Interviewer: What surface of the target does this minibinder cover? The target is an MGS-like domain-containing protein from Bacteroidota.

Target sequence: MKNIVVIAHDAKKPELVQFLQERLEWLQGVNLLATGRTAEYIESKGIPCKHLSPGRSGGYTQITEMIDRGEVDIVIFLRDHKVVQPHHEDIRKLLEACNVHNIPLATNYASAELLIIGLIRKEVAERFKQKPE

Starting binder, 69 residues: SVKKYLKEAMKLFNMMENGEGDKEELKREAQEVLEMVKEEMKNPNLTDFEKEILRIAFLLVIIVQQELR

This is the structural model for those sequences.
């Protein structure tokens, strides 16, 4: 099963929920993980997920360490461009870890759509290589 | 057999890819296949081959629905 980490700034949490609600059938086959406040919001909308620590309480560092250990397949971080301090060093390190370890990263809705449909199409192609009769 | 679900899912996928047929009808047909595949997946006696066929059919109709949203 794929480990998918989702994070959203406060203003983007409704958009993240919409993205996930449109994909509920597929999500049942993945491990969905979220930082504390994002996880609480997602679950309040009926979407189960594994809770990581809140971002301000080491959750971003926790994700970075998981990426370094090869335990994360995809990161979706819906970022709000209006945030005056748009990043913390912990967020910057998380995004850099995605780059270093070649982890697919989406920072907006359009990129997340393309990333997930691309992943599904890739899985279909791989399963056809096993030559079902 | 479960191969009928894969055949129908492939048909809908190809129609979506080629821009053929009515968009709303394709979405409805894909939903019908999705529901039938989900029900068939509950069978505890499926072979590994049958599970693979159903998984492919499932993913194909998910793609159809997402692309035609």
């Amino acid at each position: 099963m794929k480990n998918i980490v989702v994070i959203a700034h406060d203003a983007k949490k409704p958009e993240l929920v919409q993205f996930l609600q449109e994909r509920l059938e597929w999500l049942q086959g993945v491990n969905l993980l979220a930082t504390g406040r994002t996880a609480e919001y997602i679950e309040s909308k009926g979407i189960p997920c594994k809770h990581l620590s809140p971002g301000r309480s080491g959750g971003y560092t926790q994700i970075t360490e998981m990426i370094d250990r090869g335990e994360v397949d995809i990161v979706i971080f819906l970022r709000d461009h209006k945030v005056v301090q748009p990043h913390h060093e912990d967020i910057r390190k998380l995004l850099e870890a995605c780059n270093v370890h070649n982890i697919p990263l989406a920072t907006n809705y359009a990129s997340a759509e393309l990333l997930i449909i691309g992943l599904i199409r890739k899985e279909v192609a791989e399963r056809f290589k096993q030559k079902p009769e | 057999s479960v191969k009928k679900y894969l055949k129908e899912a492939m048909k809908l996928f190809n129609m979506m890819e080629n821009g053929e047929g009515d968009k709303e009808e394709l979405k409805r047909e894909a939903q019908e296949v999705l529901e039938m595949v989900k029900e068939e997946m509950k069978n505890p006696n499926l072979t590994d081959f049958e599970k693979e066929i159903l998984r492919i059919a499932f993913l194909l109709v998910i793609i159809v629905q997402q692309e035609l949203r």

Designer: It covers two helical stretches of the target, E22 to W26 and I117 to F128, mainly with its own third helix. Hydrophobic side chains lie there among glutamates and arginines. All structures and outcomes here are computed, not measured in a laboratory. Each variant is compared with its parent, the best design so far.

Interviewer: What happens with the binder mutation K38R?

Designer: K38, in helix 2, forms a salt bridge with target E25. The variant is inferior by the score. Arginine keeps the bridge and adds hydrogen bonds to the backbone of target Q21 and E22, but helix 3 loses some packing against target R127 and F128. That loss may outweigh the gain.

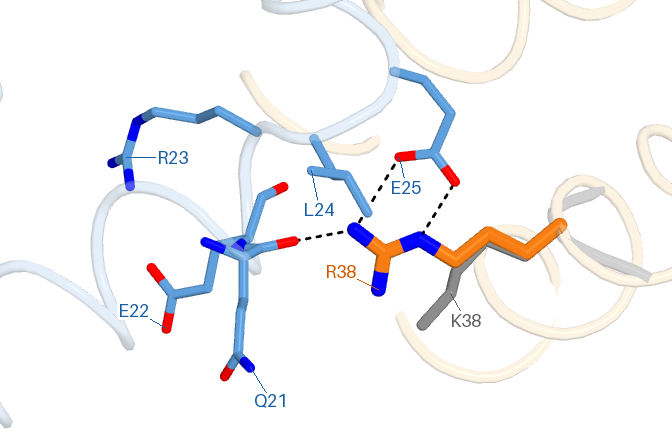
K38R near target Q21, E22 and E25, with the old binder laid onto the new pose, the old side chain gray, the new one orange and target residues blue. Only one of the repeated predictions is pictured each time, with dashes for its possible hydrogen bonds; the text counts only contacts that most of the models share.

Interviewer: And I63D, in helix 3?

Designer: I63 rests against target I117, I120 and R121. The predicted effect is strongly negative. No reliable binding arrangement emerges, probably because a charged carboxylate is costly to bury against those isoleucines.

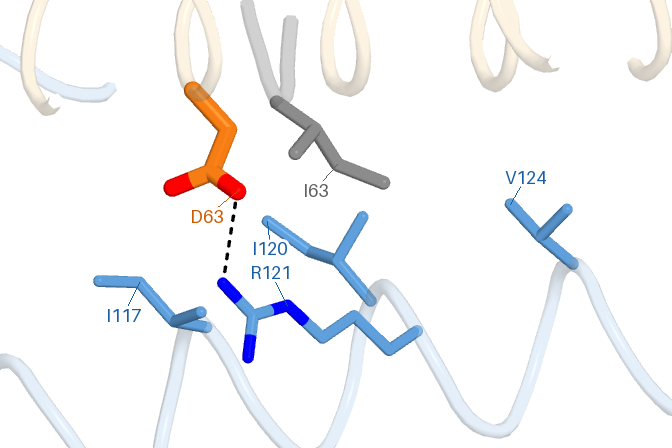
I63D with target I117, I120, R121 and V124.

Interviewer: What about L34I together with I63T?

Designer: L34, in helix 2, only grazes target E25, while I63 sits on the patch just described. This variant is far inferior by the score. Its placement on the target is uncertain, and the pair alone cannot show which mutation is responsible.

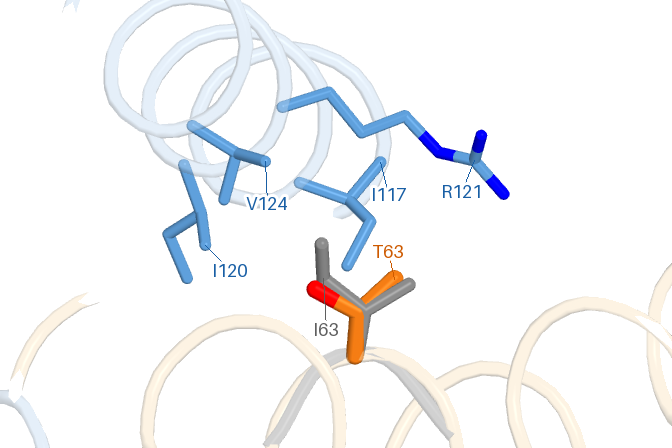
I63T, with the variant laid onto the earlier pose, beside target I117, I120, R121 and V124.

Interviewer: How does I63T do alone?

Designer: It replaces the same contact with target I117, I120 and R121, and the predicted effect is again strongly negative. The binder adopts a different pose, where threonine just brushes target V124, R127 and F128. Threonine is branched like isoleucine but smaller and polar, so this position seems to need hydrophobic bulk.

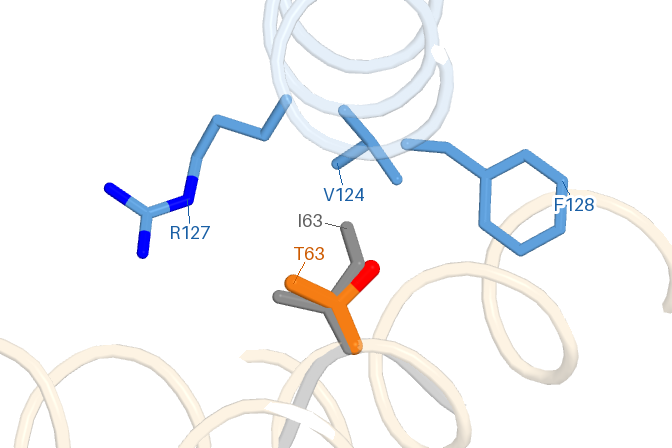
I63T, with the old binder laid onto the new pose, near target V124, R127 and F128.

Interviewer: One turn along the helix, what does E67G do?

Designer: E67 makes a salt bridge with target R121. By the score, glycine is far inferior, and the complex cannot be modelled with confidence. Glycine has no side chain to offer the arginine and also tends to destabilize helices, so either could contribute.

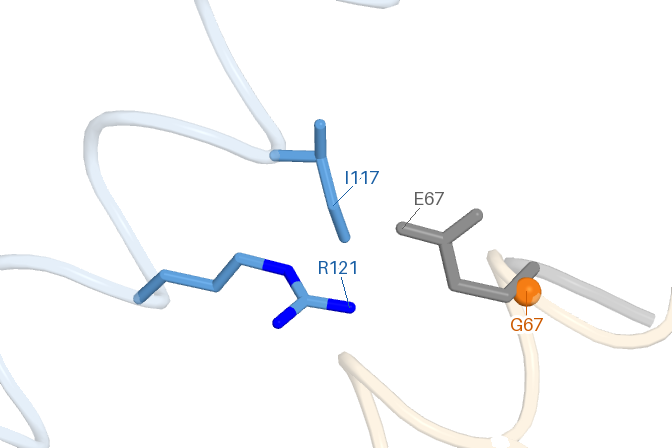
E67G, with the variant laid onto the earlier pose, beside target I117 and R121.

Interviewer: And next door, Q66Y?

Designer: Q66 touches target R23 and I117. The predicted effect is positive, and this variant replaces the starting design as the parent. Tyrosine keeps both contacts, reaches target I120, and hydrogen-bonds to target E25 and the W26 backbone. Binder I62 also gains contact with target W26, although binder K38 loses its bridge. A ring with a polar tip probably suits this partly hydrophobic, partly polar site.

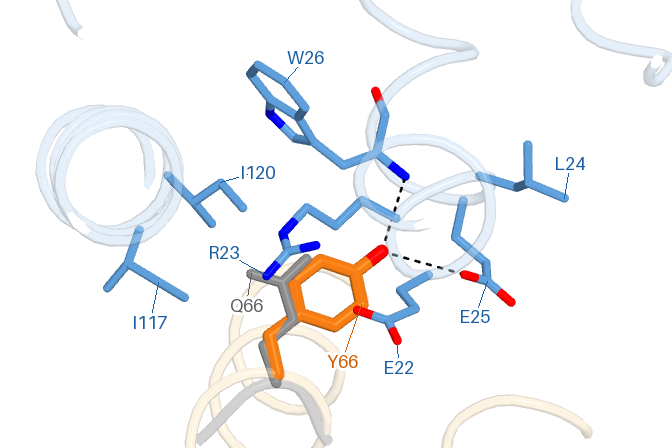
Q66Y among target R23, E25, W26, I117 and I120.

Interviewer: What comes of combining R55Y and Y66D?

Designer: R55, in helix 3, bridges to target E123 and lies against target R127, and Y66 makes the contacts just described. The combination is far inferior by the score. Y55 retains only the R127 contact. D66 pairs with target R23 and touches I117, but lacks the tyrosine's hydrogen bonds. Those losses may matter, though the two mutations cannot be separated here.

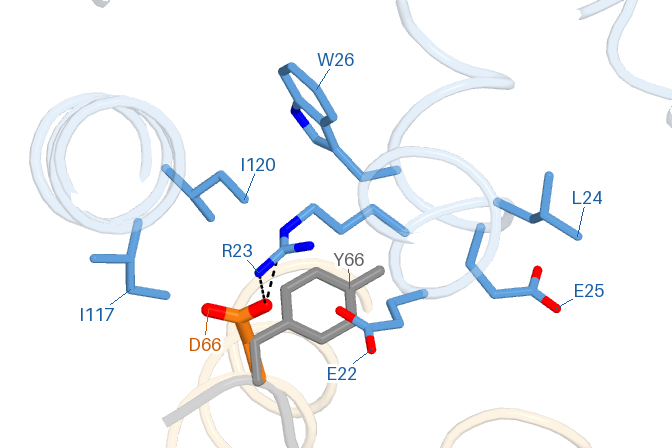
Y66D among target R23, E25, W26, I117 and I120.

Interviewer: What about E8R, in helix 1?

Designer: E8 has no lasting contact with the target. The predicted effect is neutral, and the parent stays. Arginine finds no steady partner either, which probably explains why reversing the charge matters so little.

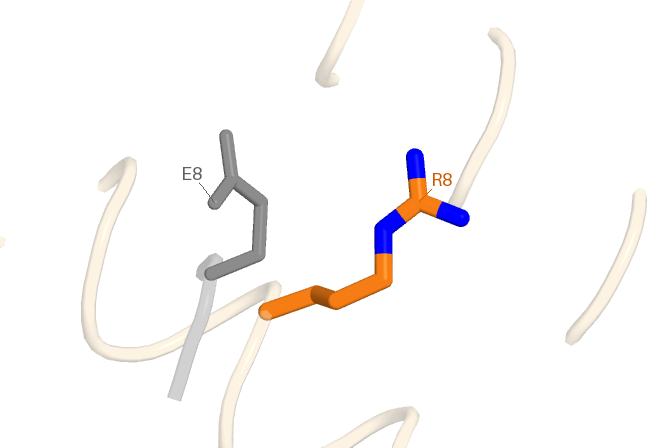
E8R, with no target residue close enough to be drawn.

Interviewer: How does E67Q fare?

Designer: In this parent, E67 touches target I117 and bridges to target R121. Glutamine is superior by the score and is carried forward. It hydrogen-bonds to R121, while binder Y66 gains a hydrogen bond to the backbone of target R23. Taken with the glycine result, this suggests that the position benefits from a polar, helix-compatible side chain but needs no charge.

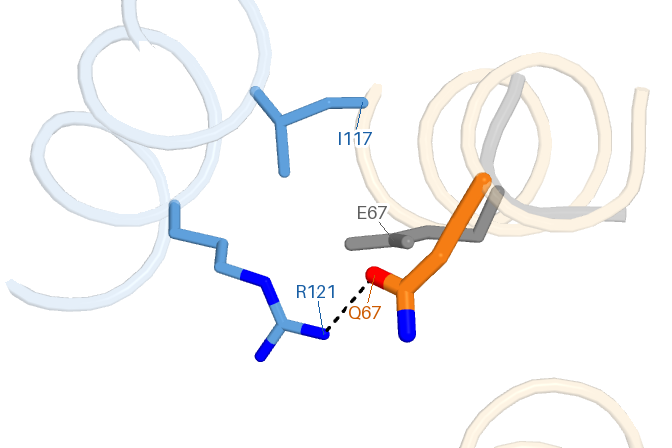
E67Q beside target I117 and R121.

Interviewer: And I62W with Y66M?

Designer: I62, in helix 3, contacts target E25, W26 and I120, while Y66 spans both target stretches. The predicted effect is strongly negative. W62 lies against target R23, W26 and I120, but M66 touches only R23, and the tyrosine's hydrogen bonds are gone. That is a plausible cause, though the bulky tryptophan could contribute too.

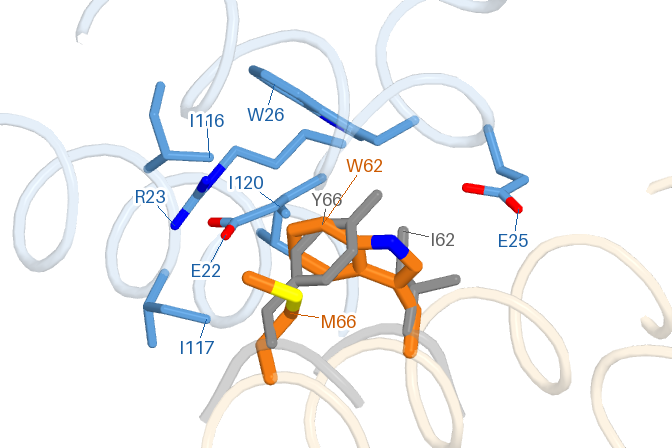
Y66M and I62W among target R23, E25, W26, I117 and I120.

Interviewer: What happens with R55Q plus R69M?

Designer: R55 bridges to target E123 but sits near target R127. R69, at the binder's tail, touches target E22 and bonds to its backbone, close to target R23. This variant is superior by the score and becomes the parent. Q55 still rests on R127 and M69 on E22, without the bridge or the backbone bond. Relief of repulsion between arginines may explain the gain, but neither mutation can be credited alone.

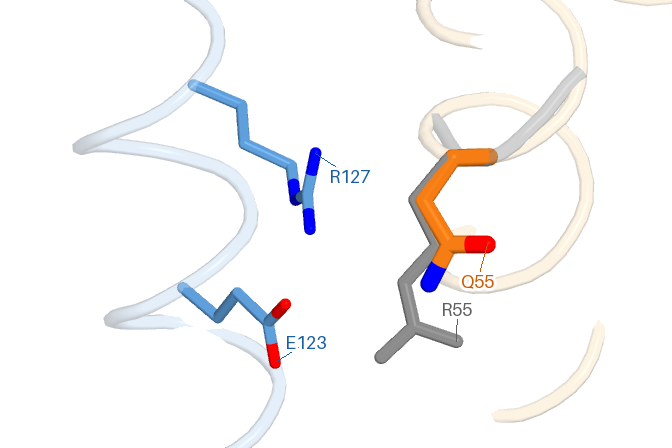
R55Q beside target E123 and R127.

Interviewer: Back in helix 1, what does F13Q do?

Designer: F13 leans against target R121. Here the predicted effect is negative. Glutamine hardly reaches the arginine, binder M10 loses contact with target F128, and binder Y66 loses its hydrogen bond to target E25. The ring may help seat the binder by covering the arginine's side chain.

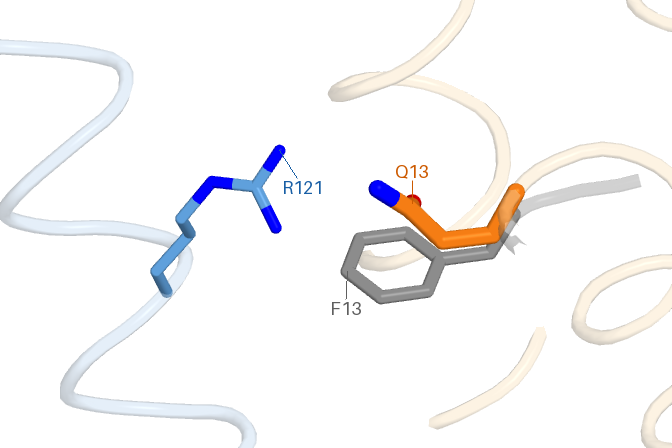
F13Q beside target R121.

Interviewer: And E52Q?

Designer: E52, early in helix 3, touches target R127 and K131 and forms a salt bridge with R127. By the score, the variant is far inferior. Glutamine keeps only a faint contact with K131. Since the two side chains are similar in size, the negative charge is probably what matters.

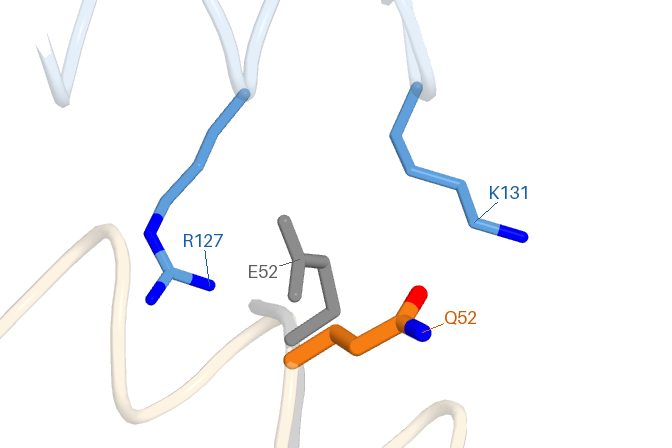
E52Q beside target R127 and K131.

Interviewer: What about E17D?

Designer: E17 reaches from helix 1 to form a salt bridge with target R121. The mutation has a negative predicted effect. Aspartate makes only marginal contact with the arginine. It has the same charge but is one methylene shorter, so reach appears to count.

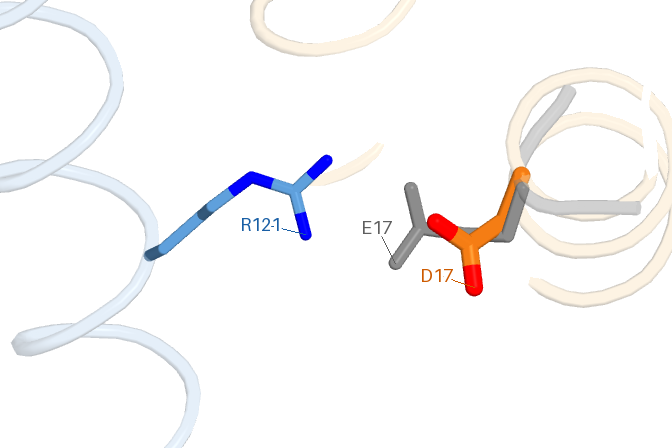
E17D beside target R121.

Interviewer: How does Y66M do by itself?

Designer: Y66 nestles against target R23, W26, I117 and I120, with hydrogen bonds to E25 and the backbone of R23 and W26. Methionine is far inferior by the score. It keeps those packing partners and adds target I116, but makes none of the hydrogen bonds. Hydrophobic contact alone seems insufficient.

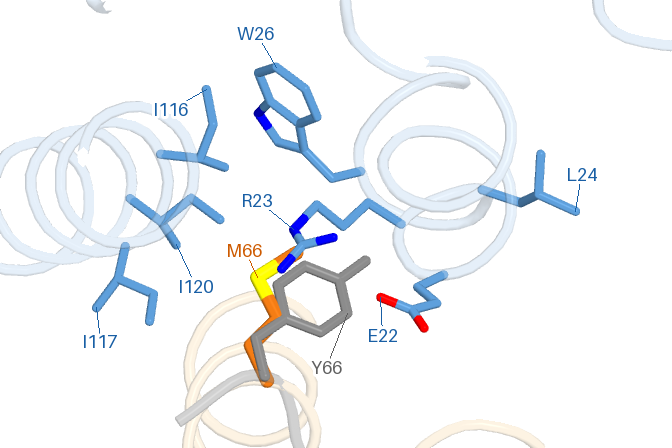
Y66M among target R23, W26, I116, I117 and I120.

Interviewer: And Y66W?

Designer: It replaces the same tyrosine, with the same packing and hydrogen bonds. The predicted effect is strongly negative. Tryptophan touches the same target residues as methionine and likewise lacks the bonds, while binder I62 loses contact with target E25 and W26. The site apparently favors tyrosine's shape and hydroxyl over a larger aromatic group.

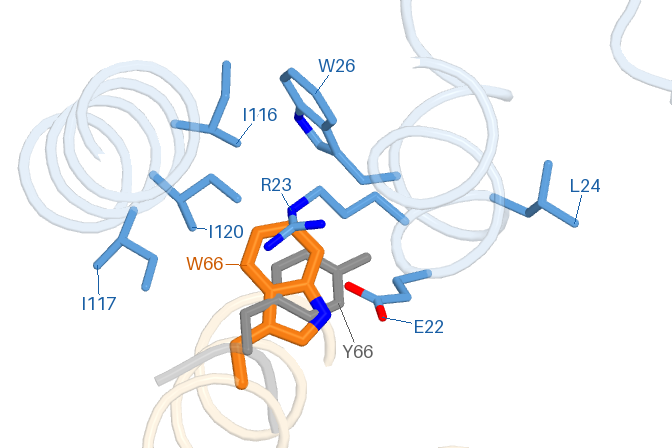
Y66W among target R23, W26, I116, I117 and I120.

Interviewer: What do Q55K and L59K do together?

Designer: Q55 touches target R127, and L59, a turn further along helix 3, lies on target I120, E123 and V124. The pair is inferior by the score. K59 keeps those contacts and adds a salt bridge to E123, but both lysines sit near the positive R127. Repulsion may outweigh the bridge, though each mutation's share is unknown.

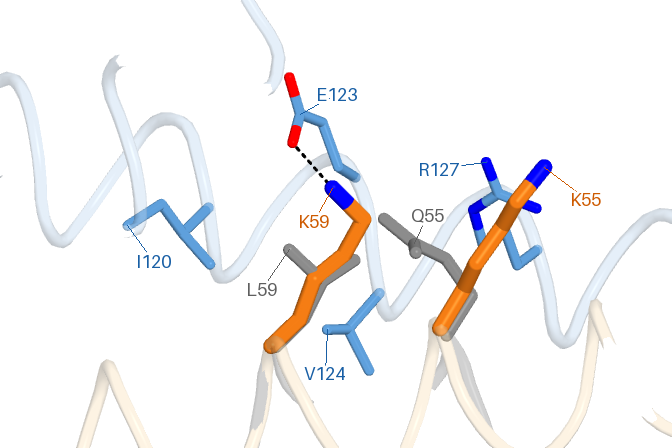
L59K and Q55K with target I120, E123, V124 and R127.

Interviewer: And F58R?

Designer: F58, in helix 3, rests against target E25. The variant is about level with the parent by the score, so it is not kept. Arginine adds a salt bridge to E25 and a hydrogen bond to its backbone. However, binder Y66 loses its bond to that glutamate, and binder I62 loses contact with target W26 and I120. The gains and losses may cancel.

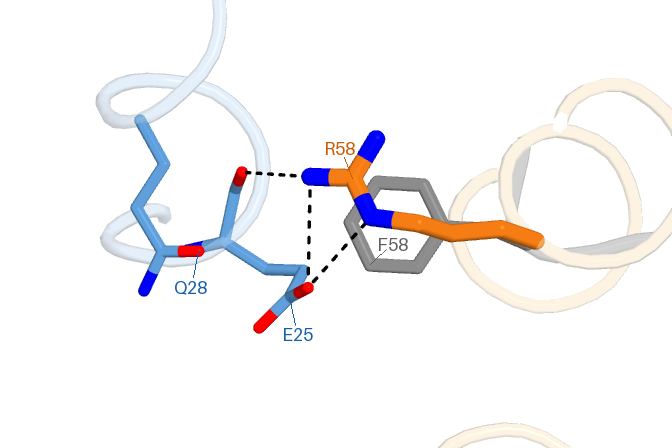
F58R beside target E25 and Q28.

Interviewer: Which design is best overall?

Designer: The one carrying R55Q, Q66Y, E67Q and R69M. It is far superior to the start by the score, and its interface is predicted with confidence.

Final sequence: SVKKYLKEAMKLFNMMENGEGDKEELKREAQEVLEMVKEEMKNPNLTDFEKEILQIAFLLVIIVQYQLM

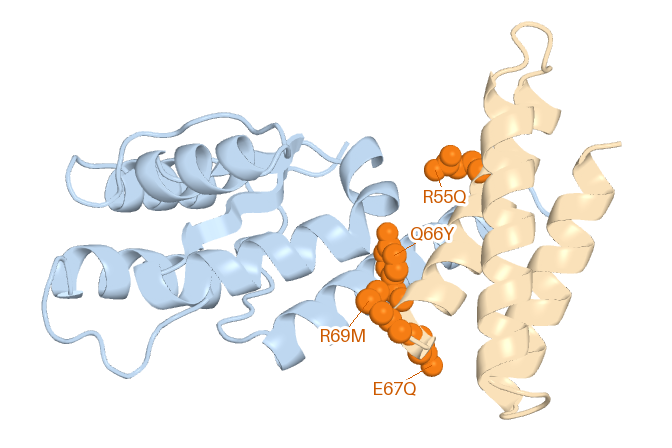
The whole final complex, with the target pale blue, the binder pale orange and side chains that differ from the start as orange spheres.

Interviewer: What does this target want from a binder?

Designer: The predictions favor a helix with a hydrophobic face along target I120, V124 and F128. Binder I63 has the clearest support, with I56, L59, L60 and I62 packing around it. They also favor tyrosine at binder position 66, where it both fits between the two target stretches and hydrogen-bonds to the target backbone.

Around that face, the target's arginines are best met by particular partners. Target R127 pairs with a negative charge at binder position 52. For target R121, the favored binder residues are phenylalanine at 13, full-length glutamate at 17 and glutamine at 67. Uncharged residues at binder positions 55 and 69 are favored as a pair.

The predictions argue against small polar or charged residues at binder position 63, glycine at 67, replacing Y66, neutralizing E52, or placing lysines together near target R127. They also show that a new salt bridge need not help when it comes with lost packing, lost hydrogen bonds or nearby like charges.